# Edits to a minibinder against a TetR/AcrR family regulator domain

The starting design was a 63-residue, two-helix minibinder against a TetR/AcrR family transcriptional regulator C-terminal domain-containing protein from Oscillospiraceae.

Target: MAQTTKRALAESMKKLLAKSPLDKITVKDLVEDCGVNRQTFYYHFHDVYDLVEWIFREEFANIAREEIDYGRWSEVLYRLADHLTENRALILNVYNSISHGEVTRYVNRVLRPYVAAIVEEQAKGIRVSLENRDFVTDLYTQGAAGLMCNWIETGMRRSQLLRLEKFEQAVDGSLGLVLKNFEGK

Starting design: MTKEELKKELRKVKRKFFKTQEKHIELLMFGGRSPKVEKKLEEYEKELAKLMYEIIDLQKAIS

Backbone model:
């Protein structure tokens, strides 16, 4: 019941965000659109920004429900980009209005396990300490996340996704060499 | 292991991966920022990396 009301408010917000920037959307607009009163809104959310943050969290909590075949590094990057693109208006509003840190943290922590797996695969037969494998994992994770966050910041234009292909090429050509530089350490 | 045994193992590891991923994302999005939460997120991330590595190995063995 409470979840149904939150979802109705969320659907109204998404509809309004498609037409207007976040700073022009009011609680009045939302409650009129979804047919509830202001007191119902404030029972669930402190303000419209609180609602948008809740929507962001709900939308990206659903990623785990997708069965994805993660056989390639690039597949992970493109699937994450697809999820972000499906919610473009929301993501741009969250990133530009609420918090770079939440989006950045999300992207980094979603990517890190995949980079770690690739690092472990490429480190086969190379004696690299756990500490240095962890550093290399962080280096490449933050590189990928930085490119994705820059893509978001500059408007999530499809033409800029080619930079992810260049990043994949850079990883393919460099990761083994980077790990070899840490051999024996 | 036979190809059929490898495919069965791959499905099992993938299921475990997706269950762990769901817990990780839920904690990441709704768990807050305490040191206890951060430690748990790190634990999930290590498990996900291990499972992804196993998936990669199984896929290579099947191919």
């Amino acid at each position: 019941m409470a979840q149904t009301t939150k979802r109705a408010l969320a659907e109204s917000m998404k509809k309004l965000l498609a037409k207007s920037p976040l700073d022009k959307i009011t609680v009045k607009d939302l409650v009129e659109d979804c047919g509830v009163n202001r007191q119902t809104f404030y029972y669930h959310f402190h303000d419209v920004y609180d609602l948008v943050e809740w929507i962001f969290r709900e939308e990206f909590a659903n990623i785990a429900r997708e069965e994805i075949d993660y056989g390639r590094w690039s597949e992970v990057l493109y699937r994450l980009a697809d999820h972000l693109t499906e919610n473009r208006a929301l993501i741009l509003n969250v990133y530009n209005s609420i918090s770079h840190g939440e989006v950045t943290r999300y992207v980094n922590r979603v990517l890190r396990p995949y980079v770690a797996a690739i690092v472990e695969e490429q480190a086969k037969g190379i004696r690299v300490s756990l500490e240095n494998r962890d550093f290399v994992t962080d280096l490449y994770t933050q590189g990928a996340a930085g490119l994705m966050c820059n893509w978001i910041e500059t408007g999530m234009r499809r033409s800029q996704l080619l930079r992810l292909e260049k990043f994949e090429q850079a990883v393919d050509g460099s990761l083994g060499l980077v790990l070899k530089n840490f051999e024996g350490k | 292991m036979t190809k059929e045994e490898l495919k069965k193992e791959l499905r099992k590891v993938k299921r475990k991966f997706f269950k762990t991923q769901e817990k990780h994302i839920e904690l990441l999005m709704f768990g807050g920022r305490s040191p206890k939460v951060e430690k748990k997120l790190e634990e999930y991330e290590k498990e996900l990396a291990k499972l992804m590595y196993e998936i990669i190995d199984l896929q290579k063995a099947i191919s």

All structures and changes in binding were computed, not measured.

Binder helix 1 laid mostly hydrophobic side chains along the target, from Y70 to F56 and Y106. Helix 2 crossed target P113 and formed salt bridges near both ends. Each candidate was built on, and compared with, the best design so far, the incumbent. Edited residues below are the binder's; their contacts are the target's.

## 1. F17V+I25Y+L28K

F17 had rested against target Y70 and Y114, I25 against A61 and A64, and L28 against Y106 and R109. Predicted affinity was greatly reduced. No reliable pose emerged; a smaller side chain, a bulkier one and a new charge may each have disturbed the hydrophobic face.

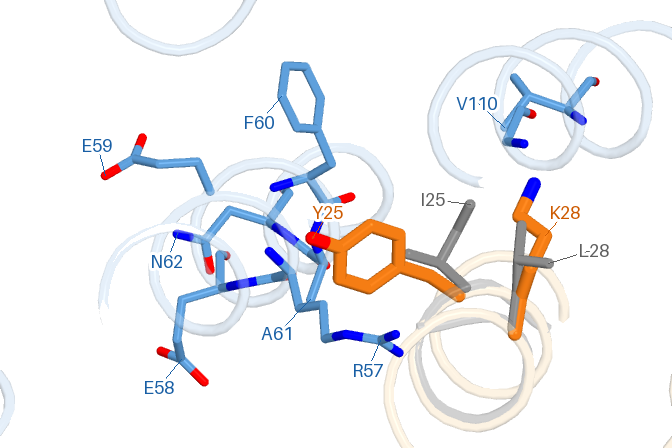
L28K and I25Y laid onto the earlier pose near target A61 and Y106, with old side chains gray, new ones orange and target residues blue. Each close-up shows one of several predicted models, with close polar atoms joined by dashes; some don't hold up in repeat predictions, and the text doesn't count them.

## 2. M29F+Q59N

M29 had contacted target F56, R57, F60 and Y106, and Q59 had hydrogen-bonded to D69. The candidate was predicted to bind with about unchanged strength and was not kept. F29 occupied much the same patch, suggesting room for a ring, while the shorter N59 lost D69.

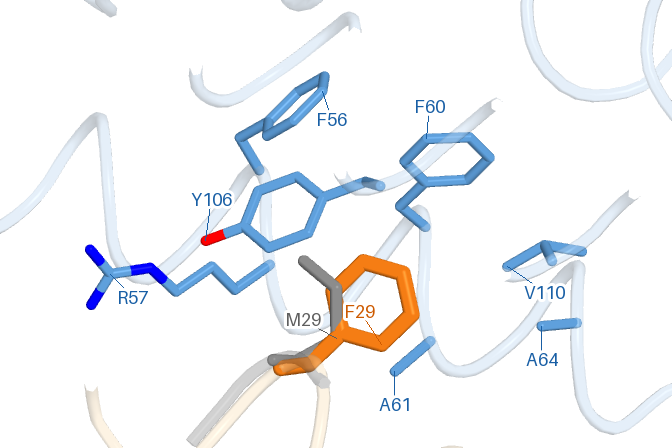
M29F among target R57, F60, Y106 and V110.

## 3. E22F+I25M

E22 had only grazed target A64 and R65, while I25 lay against A61 and A64. Computed binding strength shrank. F22 met target E53, F56 and R57, and M25 met F60, suggesting that helix 1 had shifted to a less favorable position.

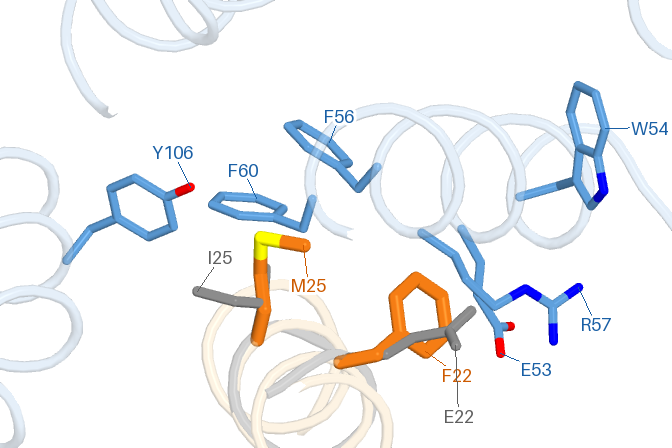
I25M and E22F near target F56, R57 and F60, with the old binder laid onto the new pose.

## 4. E26I+L28I+Y53F

E26 had lacked a steady partner, L28 had touched target Y106 and R109, and Y53 had lain along E120, E121 and K124. The edits yielded a far looser predicted binder. I26 remained unpaired and F53 kept its neighbors. I28 gained a backbone hydrogen bond with R105 but lost Y106, one possible cause.

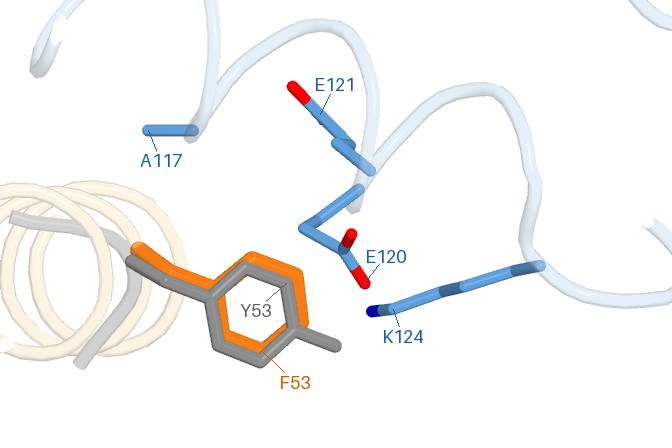
Y53F beside target E120, E121 and K124.

## 5. M29I+L41I

M29 had sat among target F56, R57, F60 and Y106, and L41 against R109. Modelled affinity fell. I29 lost F56 and I41 hardly reached R109, so branching close to the backbone may have cost useful reach.

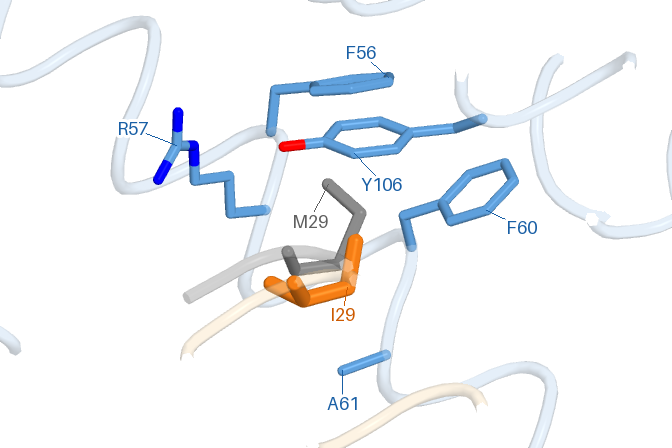
M29I near target F56, R57, F60 and Y106.

## 6. E45V+A49I

E45 had formed a salt bridge with target R109, and both E45 and A49 had touched P113. The candidate was predicted to bind far worse. Its pose was uncertain; losing the charge pair or crowding P113 could have been responsible.

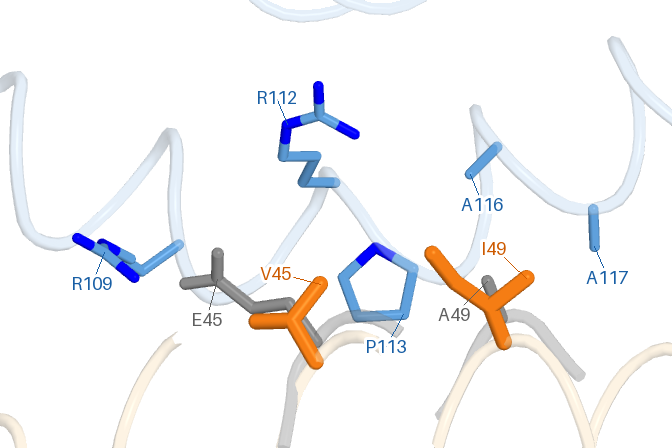
A49I and E45V near target R109 and P113.

## 7. E22H+E26A

E22 had brushed target A64 and R65, and E26 had made no lasting contact. Predicted affinity was reduced. The contacts hardly changed and did not explain this, although removing acids near target R65 may have weakened electrostatic attraction.

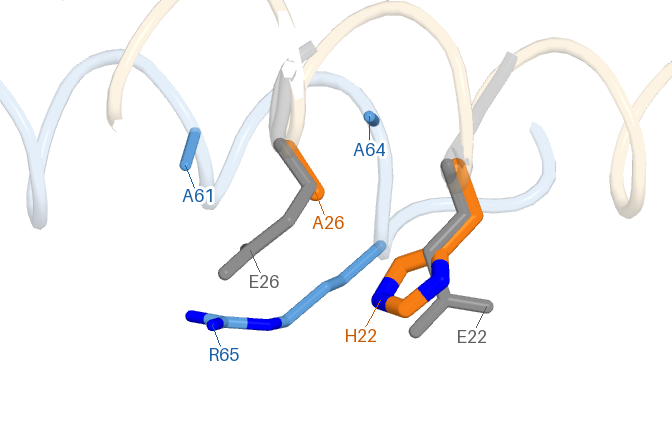
E22H and E26A near target A64 and R65.

## 8. I25L+M29R+E38R

I25 had covered target A61 and A64, M29 had met the aromatic patch around F60, and E38 had paired with R105 and R109. The candidate was expected to bind much less strongly. No dependable pose was found. Plausibly, R29 suited the hydrophobic patch poorly and R38 repelled the target arginines.

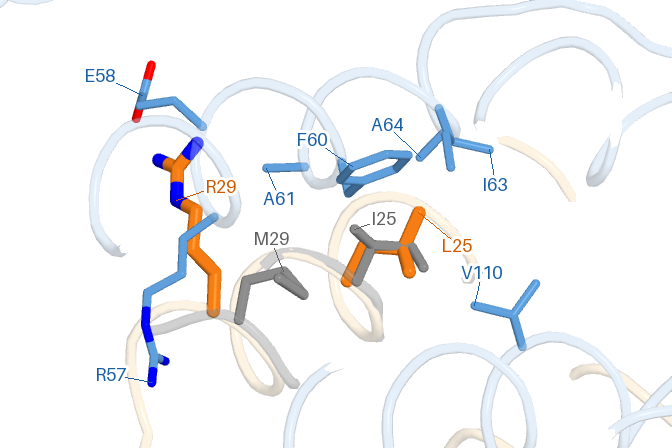
M29R and I25L laid onto the earlier pose near target R57, F60 and A61.

## 9. F17V+M29D

F17 had leaned on target Y70 and Y114, and M29 on F56, R57, F60 and Y106. Computed binding strength shrank sharply. Both replacements made only glancing contact, and binder F30 left target R57 and E58. Lost hydrophobic packing probably outweighed new salt bridges elsewhere.

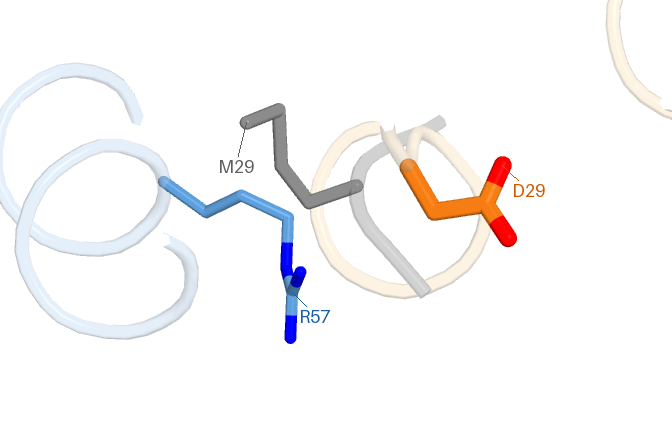
M29D near target R57, with the old binder laid onto the new pose.

## 10. K14E+E42R

K14 had formed a salt bridge with target D69, while E42 had skimmed R109. The edits yielded a much looser predicted binder. E14 lost that bridge and R42 stayed near R109. Each reversal brought like charges together, the likely penalty.

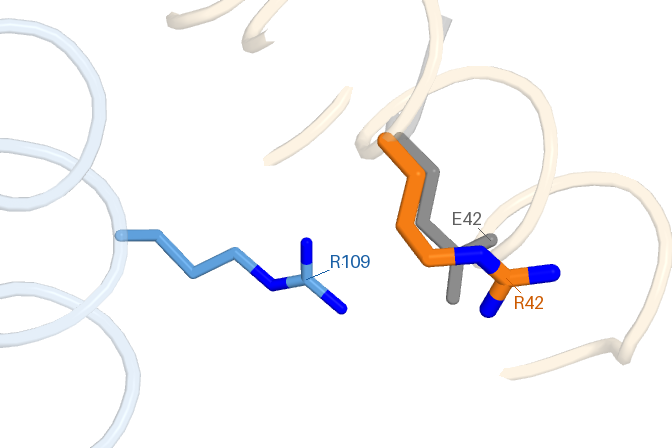
E42R near target R109.

## 11. E22D+D57Q+Q59K

E22 had grazed target A64 and R65, D57 had paired with K124, and Q59 had hydrogen-bonded to D69. Modelled affinity rose, and the candidate became the incumbent. D22 formed a salt bridge with R65, as did K59 with D69, while Q57 held K124 through a hydrogen bond. The new charge pairs probably helped, though no edit was tested alone.

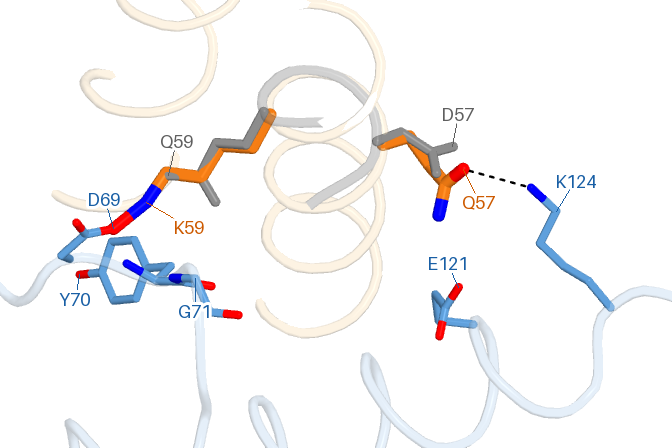
Q59K and D57Q near target D69 and K124.

## 12. E26D+M29R

In the new incumbent, E26 had paired with target R65, and M29 had touched F60, A61 and Y106. The candidate was predicted to bind far worse. D26 lost R65, and R29 abandoned F60 and Y106 for a salt bridge with E58, apparently a poor exchange for hydrophobic contact.

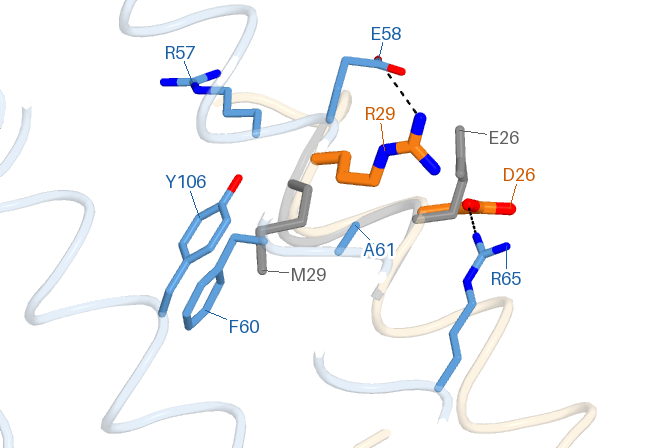
M29R and E26D near target E58, F60, R65 and Y106.

## 13. Q21I+E26K+K59N

Q21 had hydrogen-bonded to target Y114 and the A64 backbone, E26 had paired with R65, and K59 with D69. Predicted affinity was reduced. None of the replacements found a steady partner, so the lost polar contacts were the likely cause.

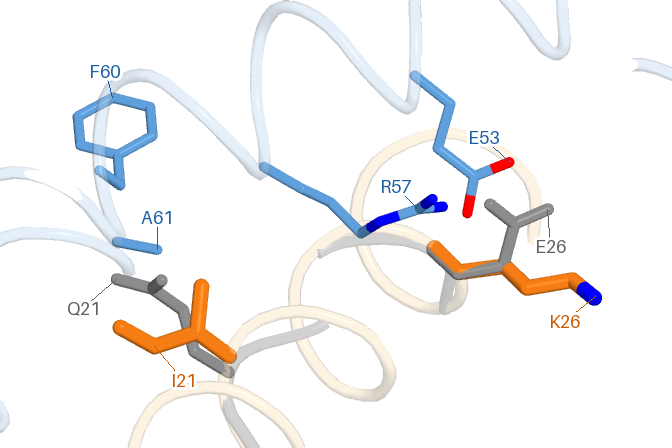
Q21I and E26K near target R57, F60 and A61, with the old binder laid onto the new pose.

## 14. E45Q+I55M

E45 had touched target P113 and formed a salt bridge with R109; I55 had no regular contact. The candidate was expected to bind much less strongly. Q45 kept a hydrogen bond to R109, and M55 reached Y70. As with E45V, losing the charge may have mattered, though neither edit at 45 was isolated.

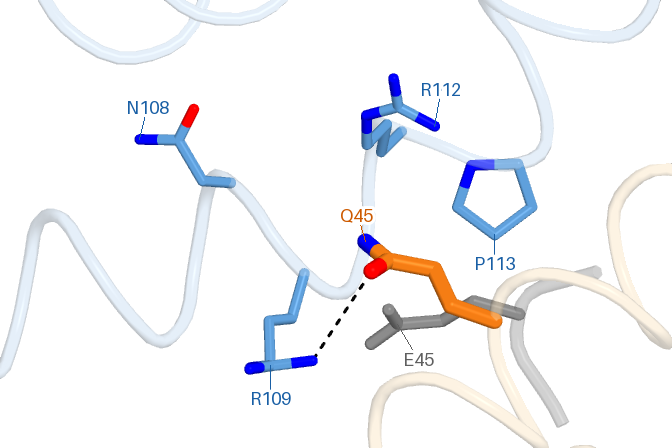
E45Q near target R109, R112 and P113.

## 15. F18L+K59R

F18 had rested on target E67, and K59 had paired with D69. Computed binding strength persisted at about the same level, and the incumbent stayed. L18 and R59 preserved those interactions, consistent with their similar chemistry; R59 also touched Y70 and G71.

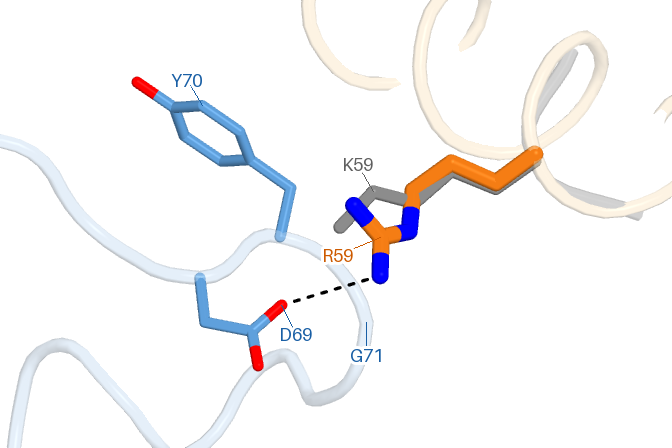
K59R beside target D69, Y70 and G71.

## 16. R33S+M52F

R33 had paired with target E102 while lying near the like-charged R105, and M52 had contacted Y70, Y114 and A117. The edits yielded a predicted binder roughly equivalent to the incumbent and were not kept. F52 retained the same neighbors. S33 shed both an attraction and a repulsion, which may have cancelled.

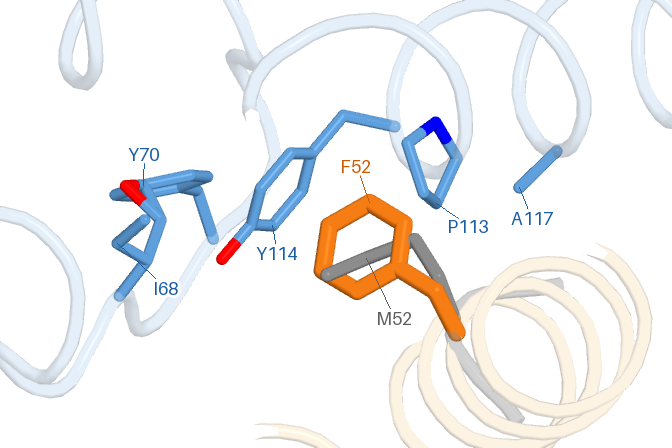
M52F among target Y70, Y114 and A117.

## 17. D22R+M52Y

D22 had paired with target R65, and M52 had lain against Y70, Y114 and A117. Modelled affinity rose, and the candidate became the incumbent. R22 paired with E67 instead, and binder E26 also lost R65. Y52 touched W73, Y114 and A117 and hydrogen-bonded to the backbone of Y70 and W73. Phenylalanine could not make those bonds, suggesting a role for the hydroxyl, although R22 may have contributed too.

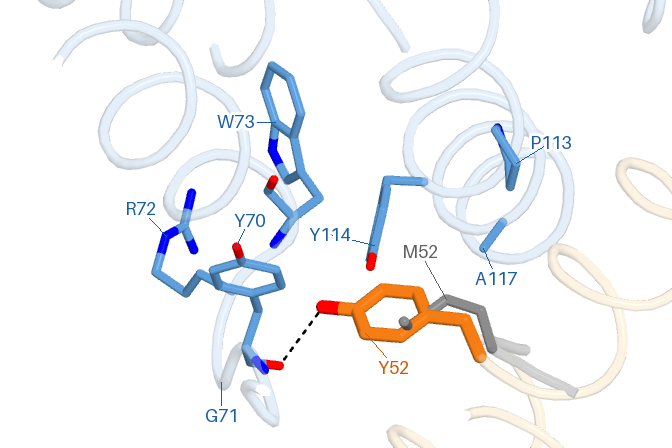
M52Y among target Y70, W73, Y114 and A117.

## Final design and what the predictions favor

Candidate 17 was the best overall, differing from the start by E22R+M52Y+D57Q+Q59K. Its interface was modelled with confidence, and it was predicted to bind far better than the starting design.

Final design: MTKEELKKELRKVKRKFFKTQRKHIELLMFGGRSPKVEKKLEEYEKELAKLYYEIIQLKKAIS

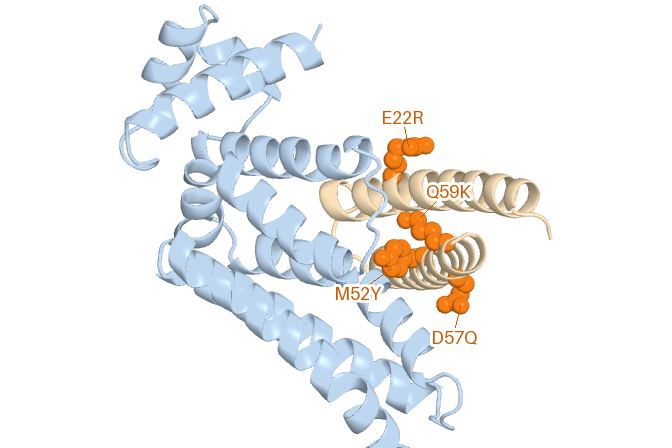
The final complex, with the target pale blue, the binder pale orange and side chains differing from the start as orange spheres.

Because edits came in groups, preferences at single positions remain inferences. The predictions favored a hydrophobic face on binder helix 1: F17 against target Y114, I25 over A61 and A64, L28 against Y106, and methionine or phenylalanine at 29 in the aromatic patch around Y106. On helix 2, they favored L41 beside target R109, a small A49 against P113, and a tyrosine at 52 whose hydroxyl reached the backbone of the Y70–W73 stretch.

Around this core, they favored complementary polar residues: binder E38 and E45 facing target R105 and R109, K14 and lysine or arginine at 59 facing D69, and Q21 bonded to Y114. Binder position 22 accepted either charge when it found a partner, target R65 or E67. Edits at binder positions 18, 33 and 57 appeared tolerable.

The predictions argued against charge at binder positions 28 and 29, shrinking F17, neutralizing E45, and placing like charges opposite target D69 or R109.